Scientist: The site to be covered is chemically mixed, with aromatic and aliphatic side chains lying among arginines and a run of acidic residues. How does a binder satisfy all of them? The target is a type II toxin-antitoxin system toxin of the RelE/ParE family, from Sphingomonadaceae: MRRVVWSERARADYLAAIRYFADDDPDAAERVGRAIHRTGEQLGEFSTGHPGRIIGTYEKSVQRFPYIIAYTLADNGRTVAILRVIHTSRDWREDESPG

The starting design is a 90-residue minibinder: EKRRRRKRGRFFLRRILRAFFSEAVKNGPPKSLDELIEEFKEFLKDRGITISERDRKFVRVILRIFYFFFVEQGVSDPKEVVEAVLELLD

Co-folded model of the target and the binder:
């Protein structure tokens, strides 16, 4: 089992994801927070993510929510270092054609 | 109006949570999120404070985040954790 650590930026991303829901739907805020946290913890058991957009990183989708956890493996695979929590629609886009 | 009432309620809620976290930090980390939640409920009861059902749900979110960073992730400065979670009330 790998140690899971969250970078300072990943913690800020986590707060921002929860904040997005918190005003209008506190129950959804709790659900998304739990889903993000659980997904990160599960990476400690099995690194099931796909190679990420940045070389040397991996990405794992958060089930039922449009978020991806970006991470790397450190300490010879003994540590999952979570780098970002990214909203798939708000935080990046596919190439936008002039149009 | 709804926006005005929510802003006013958040100011009050921020003050309550700041006071609570100040005491919780002195007592050391709780053993579980459920224990932290019960501590908050007792804090309100001891002071005769009532909050709305919506605010209770919001507090639960705040307490989960505090527990995650302070207890599970072991962030070394608990006051920075408190200020970060209270920003959710802005």
């Amino acid at each position: 089992m790998r140690r899971v650590v969250w970078s300072e930026r990943a913690r800020a991303d986590y707060l921002a994801a929860i904040r997005y829901f918190a005003d209008d739907d506190p129950d959804a805020a709790e659900r998304v927070g739990r889903a993000i946290h659980r997904t990160g913890e599960q990476l400690g058991e099995f690194s099931t993510g796909h190679p990420g957009r940045i070389i040397g990183t991996y990405e794992k989708s958060v089930q039922r929510f449009p978020y991806i956890i970006a991470y790397t493996l450190a300490d010879n695979g003994r540590t999952v270092a979570i780098l970002r929590v990214i909203h798939t629609s708000r935080d990046w886009r596919e190439d936008e054609s002039p149009g | 109006e709804k926006r005005r009432r929510r802003k006013r309620g958040r100011f009050f809620l921020r003050r309550i949570l700041r006071a609570f976290f100040s005491e919780a930090v002195k007592n050391g980390p709780p053993k579980s999120l459920d224990e932290l939640i019960e501590e908050f409920k007792e804090f309100l009861k001891d002071r005769g404070i009532t909050i709305s059902e919506r605010d209770r749900k919001f507090v639960r979110v705040i307490l989960r985040i505090f527990y995650f960073f302070f207890v599970e992730q072991g962030v070394s400065d608990p006051k920075e954790v408190v200020e970060a979670v209270l920003e959710l009330l802005d």

Colleague: The structures and effects we discuss all come from modelling, with no experimental test behind them. The binder lays its third helix across the target, from an acidic stretch around target Asp23 to the rings of target Trp6, Tyr14 and His37. Its first and fourth helices add contacts alongside.

Scientist: What does R6A do, in the binder's first helix?

Colleague: The predicted effect is neutral. Binder Arg6 forms a salt bridge with target Asp24, whereas alanine simply rests against target Asp23. That bridge appears dispensable, so we keep the starting design.

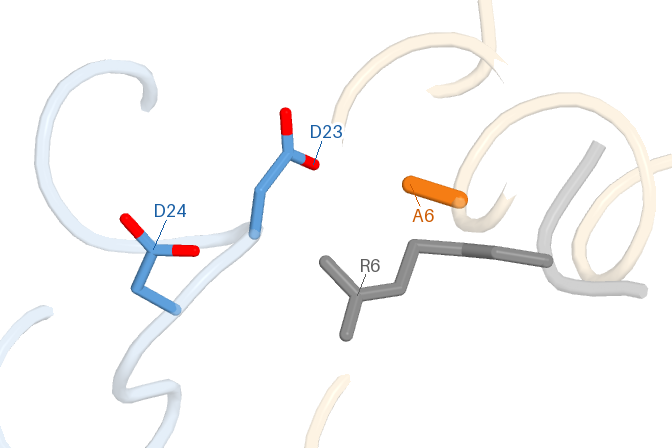
R6A beside target Asp23 and Asp24, with the old side chain gray, the new one orange and target residues blue, as in all the close-ups. Only one of the repeated predictions is pictured each time, with dashes for its possible hydrogen bonds; the discussion ignores those that don't recur across predictions.

Scientist: And R64M, in the third helix?

Colleague: This mutant is predicted to bind far better. Binder Arg64 pairs with target Glu30 but also sits near the positive charge of target Arg34. Methionine gives up the salt bridge and lies against Glu30 and target Gly33. Glycine has no side chain, leaving room that a flexible nonpolar group can fill. That fit and relief from repulsion probably both help, although binder Arg60 now comes near Arg34. This becomes the best design so far, and we build on it.

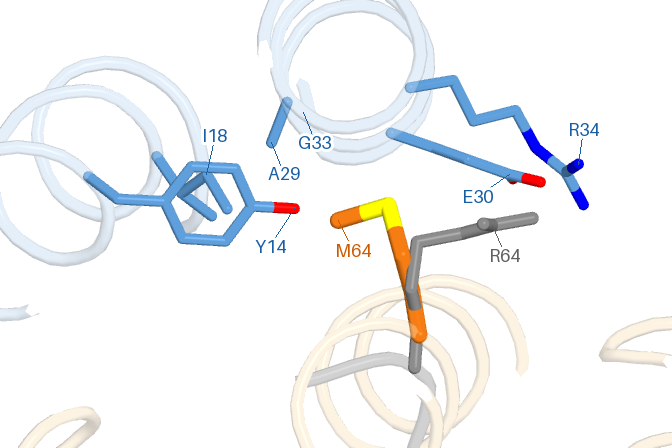
R64M with target Tyr14, Ile18, Ala29, Glu30, Gly33 and Arg34.

Scientist: What about F68K, a turn further along?

Colleague: Predicted binding is far worse. Binder Phe68 nestles among target Trp6, Tyr14 and His37, and lysine reaches only His37. Binder Phe69 also loses target Leu15, and binder Gln73 no longer lies against Trp6. A slender, charged chain seems a poor substitute for a flat ring among aromatic neighbours. Phe68 stays.

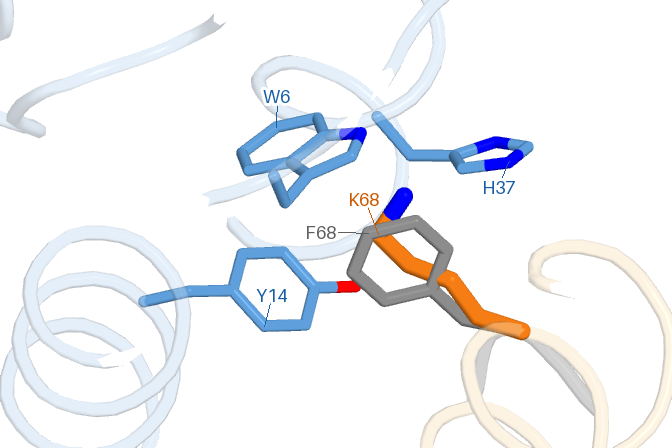
F68K with target Trp6, Tyr14 and His37.

Scientist: How does E87R fare in the fourth helix?

Colleague: It is predicted to bind about as well as the best design so far. Binder Glu87 only grazes target Arg19, and arginine does likewise, while binder Arg60 gains contact with target Glu30. Tolerance of a charge reversal suggests that charge counts for little here. The change is not kept.

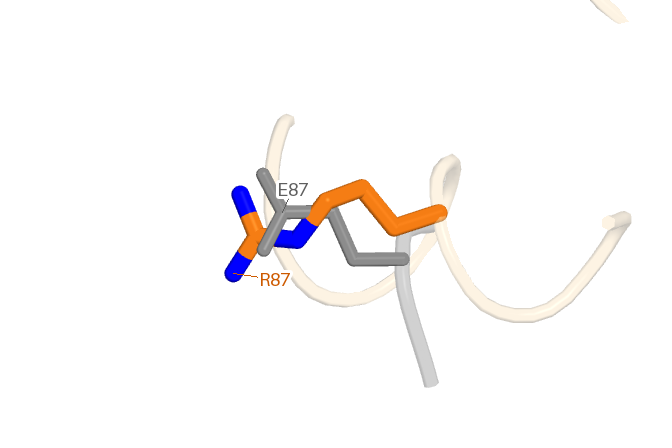
E87R, with no target residue near enough to be drawn.

Scientist: Back in the third helix, what happens with F69T?

Colleague: Predicted binding is essentially unchanged. Binder Phe69 contacts target Arg11 and Leu15, while the smaller threonine contacts Arg11 and target Tyr14. Binder Phe68 loses its contacts with target Trp6 and Tyr14, so threonine may be partly compensating. Position 69 does not seem to require a ring, but with no gain we retain Phe69.

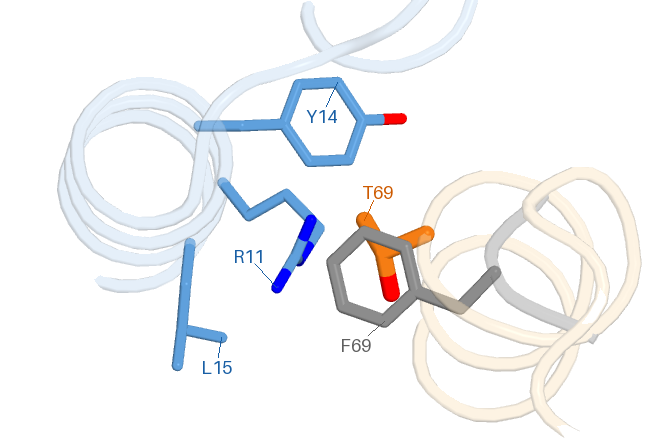
F69T with target Arg11, Tyr14 and Leu15.

Scientist: What does R54H do in the same helix?

Colleague: It makes little difference to predicted binding. Binder Arg54 hydrogen-bonds to the backbone of target Asp23. Histidine preserves that bond and also leans on target Pro26. Elsewhere, binder Arg6 gains contact with Asp23, and binder Glu87 makes a backbone hydrogen bond to target Arg19. Either hydrogen-bond donor appears to serve at 54, and Arg54 remains.

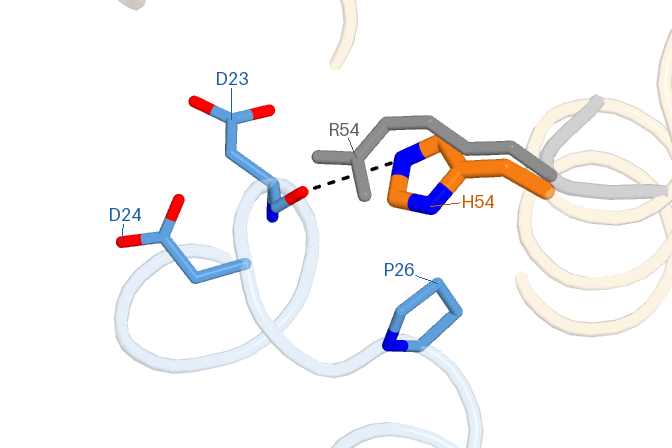
R54H with target Asp23, Asp24 and Pro26.

Scientist: And L88I, in the fourth helix?

Colleague: The mutant and the best design so far are predicted to bind similarly. Binder Leu88 lightly brushes target Leu15 and Arg19, while isoleucine settles against Leu15. Both are nonpolar and equal in size, which probably makes them interchangeable here. We keep leucine.

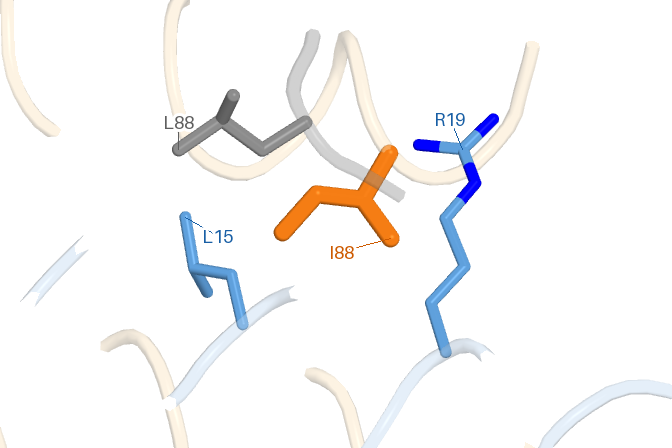
L88I with target Leu15 and Arg19.

Scientist: What about E87D next door?

Colleague: The predicted effect is neutral. Aspartate keeps the negative charge on a shorter chain, and the glancing contact with target Arg19 becomes a hydrogen bond from the binder's backbone. That bond brings no evident advantage, so the change is dropped.

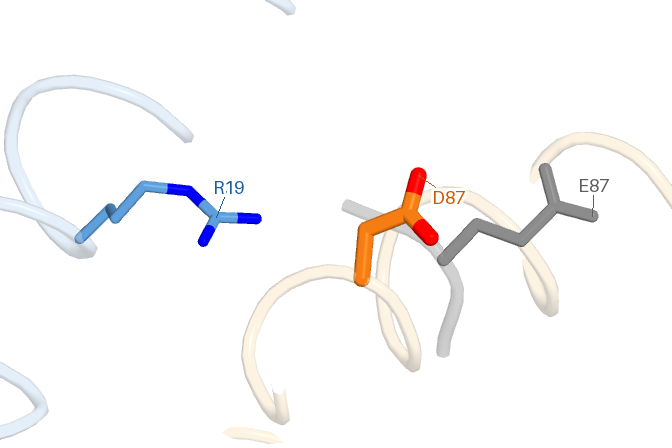
E87D with target Arg19.

Scientist: How does F68D compare?

Colleague: It is predicted to bind worse. Binder Asp68 hydrogen-bonds to target Tyr14 and touches target His37, but lacks the ring's packing against Tyr14 and target Trp6. Binder Glu72 also loses its hydrogen bond to His37. New contacts elsewhere, including a salt bridge from binder Arg6 to target Asp23, do not make up the difference. Since both charges do poorly at 68, the likely need is a broad nonpolar surface. Phe68 stays.

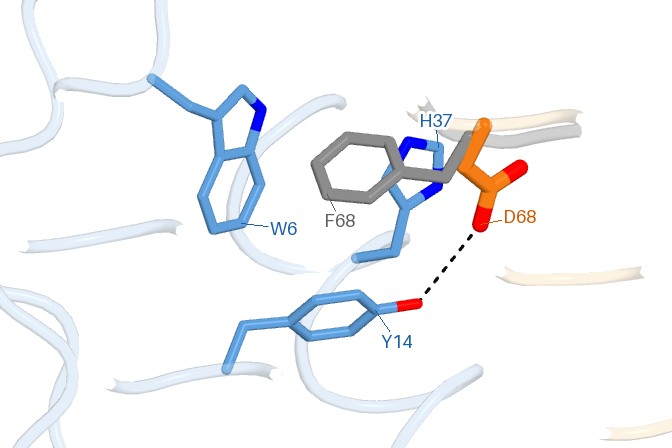
F68D with target Trp6, Tyr14 and His37.

Scientist: What is the effect of L88R?

Colleague: The predicted effect is negative, and we keep binder Leu88. Arginine skims target Leu15 and Arg19 just as leucine does, so the contacts do not explain the loss. A positive charge may be unwelcome beside those residues, which would fit with isoleucine being tolerated.

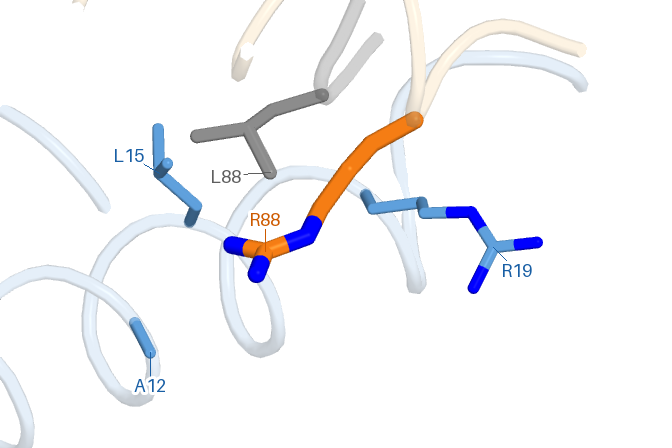
L88R with target Ala12, Leu15 and Arg19.

Scientist: And Q73R, toward the end of the third helix?

Colleague: This one is predicted to bind worse. Binder Gln73 hydrogen-bonds to the backbone of target Val4 and Trp6, in a strand, and also lies against Trp6. Arginine retains only the bond to Val4. Glutamine's amide can both donate and accept hydrogen bonds, whereas arginine's side chain only donates. Losing hold of Trp6 is a plausible cause, and Gln73 is retained.

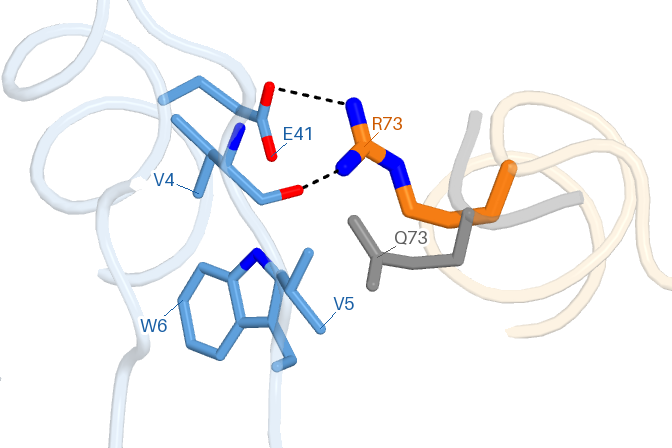
Q73R with target Val4, Val5, Trp6 and Glu41.

Scientist: What about Q73F at the same position?

Colleague: Predicted binding stays about level. Phenylalanine gives up the hydrogen bonds to the strand but contacts target Trp6, Arg11, Tyr14 and His37. Meanwhile binder Phe68 loses Trp6 and Tyr14, so the new ring seems to take over part of its role. Glutamine and phenylalanine both lie against Trp6 and arginine does not, suggesting that this contact matters more than the hydrogen bonds. We stay with Gln73.

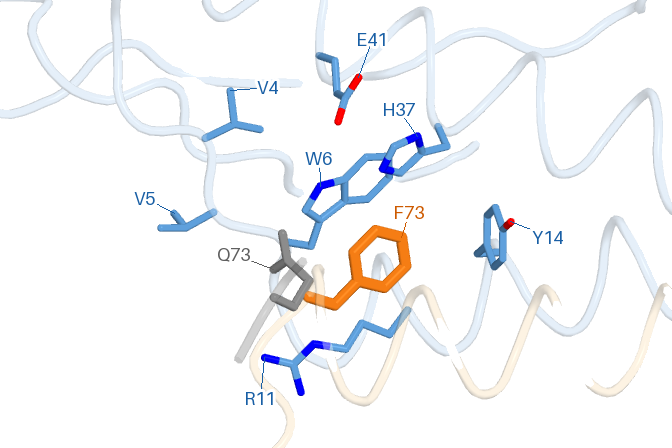
Q73F with target Val4, Val5, Trp6, Arg11, Tyr14, His37 and Glu41.

Scientist: What does V61A do in the middle of that helix?

Colleague: The predicted effect is strongly negative. Binder Val61 fits against target Pro26, Ala29 and Glu30, while alanine makes no lasting contact with the target. Trimming away valine's methyl groups probably leaves a gap where the helices meet. The change is discarded.

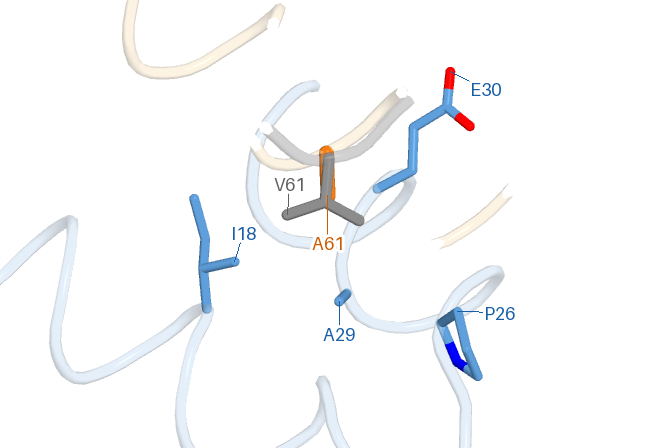
V61A with target Ile18, Pro26, Ala29 and Glu30.

Scientist: And E72D, further along it?

Colleague: There is no appreciable shift in predicted binding. Binder Glu72 hydrogen-bonds to target His37 while sitting near the like charge of target Glu41. Aspartate adds some packing against His37 but keeps both the bond and the possible repulsion, which may be why little changes. Glu72 remains.

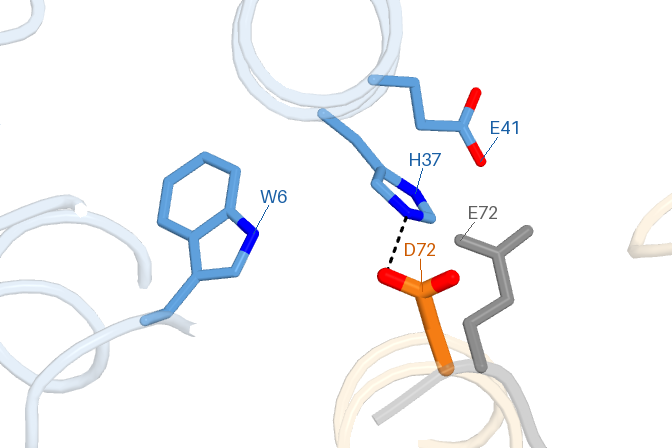
E72D with target Trp6, His37 and Glu41.

Scientist: How does E87T fare?

Colleague: It is predicted to bind better, and becomes the best design so far. Binder Thr87 only grazes target Leu15 and Arg19, so its own contacts explain little. Elsewhere, binder Leu88 gains contact with target Ile18, and binder Arg60 lies against target Glu30 and is no longer close to target Arg34. Perhaps a small, uncharged residue lets the binder settle in a way that glutamate, aspartate and arginine do not, but that is an inference.

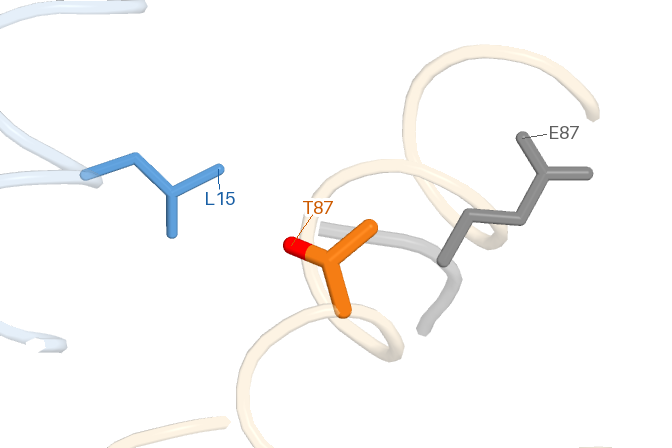
E87T with target Leu15.

Scientist: With Thr87 in place, what does V61M do?

Colleague: Predicted binding gets worse, so binder Val61 stays. Methionine contacts target Ala29 and Glu30, as valine does in this design, but binder Met64 loses its contact with Glu30. The longer chain may disturb its neighbour. Together with the alanine result, this suggests a space suited to valine's size.

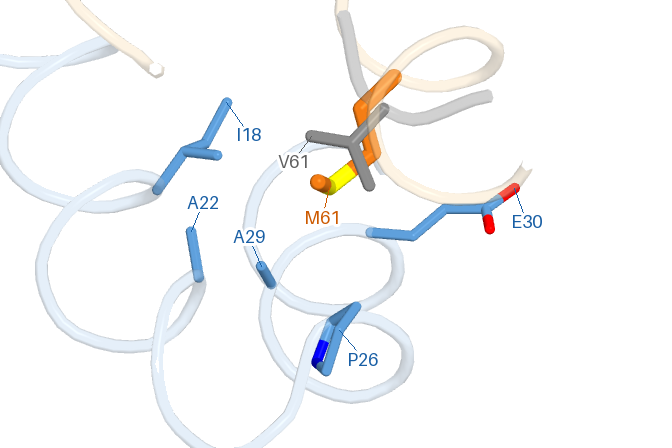
V61M with target Ile18, Ala22, Pro26, Ala29 and Glu30.

Scientist: Which design comes out best overall?

Colleague: The one carrying R64M and E87T. It is predicted to bind far better than the starting design, and its interface is modelled with confidence: EKRRRRKRGRFFLRRILRAFFSEAVKNGPPKSLDELIEEFKEFLKDRGITISERDRKFVRVILMIFYFFFVEQGVSDPKEVVEAVLTLLD

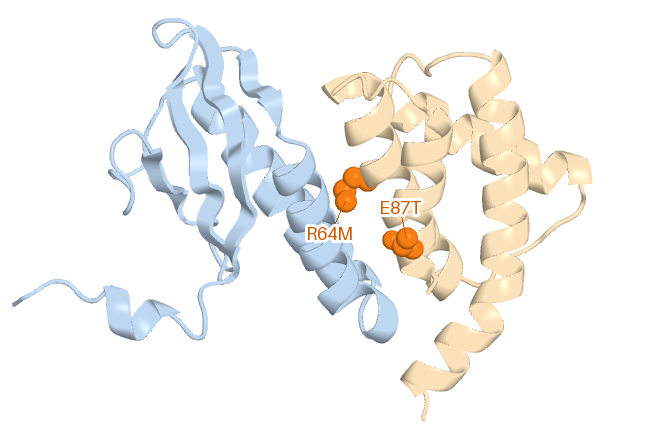
The final complex, with the target pale blue, the binder pale orange and the side chains that differ from the start as orange spheres.

Scientist: So what does this target want from a binder?

Colleague: The predictions favor a nonpolar face on the binder's third helix: compact valine at 61 against target Ala29 and Glu30, methionine at 64 over target Gly33, and phenylalanine at 68 among target Trp6, Tyr14 and His37. Position 73 does best with a residue that lies against Trp6, either glutamine or phenylalanine. In the fourth helix, they favor threonine at 87 and leucine or isoleucine at 88.

Binder Arg3, Arg10, Lys57 and Arg60 pair with the target's acidic residues in the final model, though their importance is not probed. Binder positions 6, 54, 69 and 72 tolerate the changes tried. The predictions argue against either charge at 68, arginine at 64, 73 or 88, and shrinking or lengthening the side chain at 61.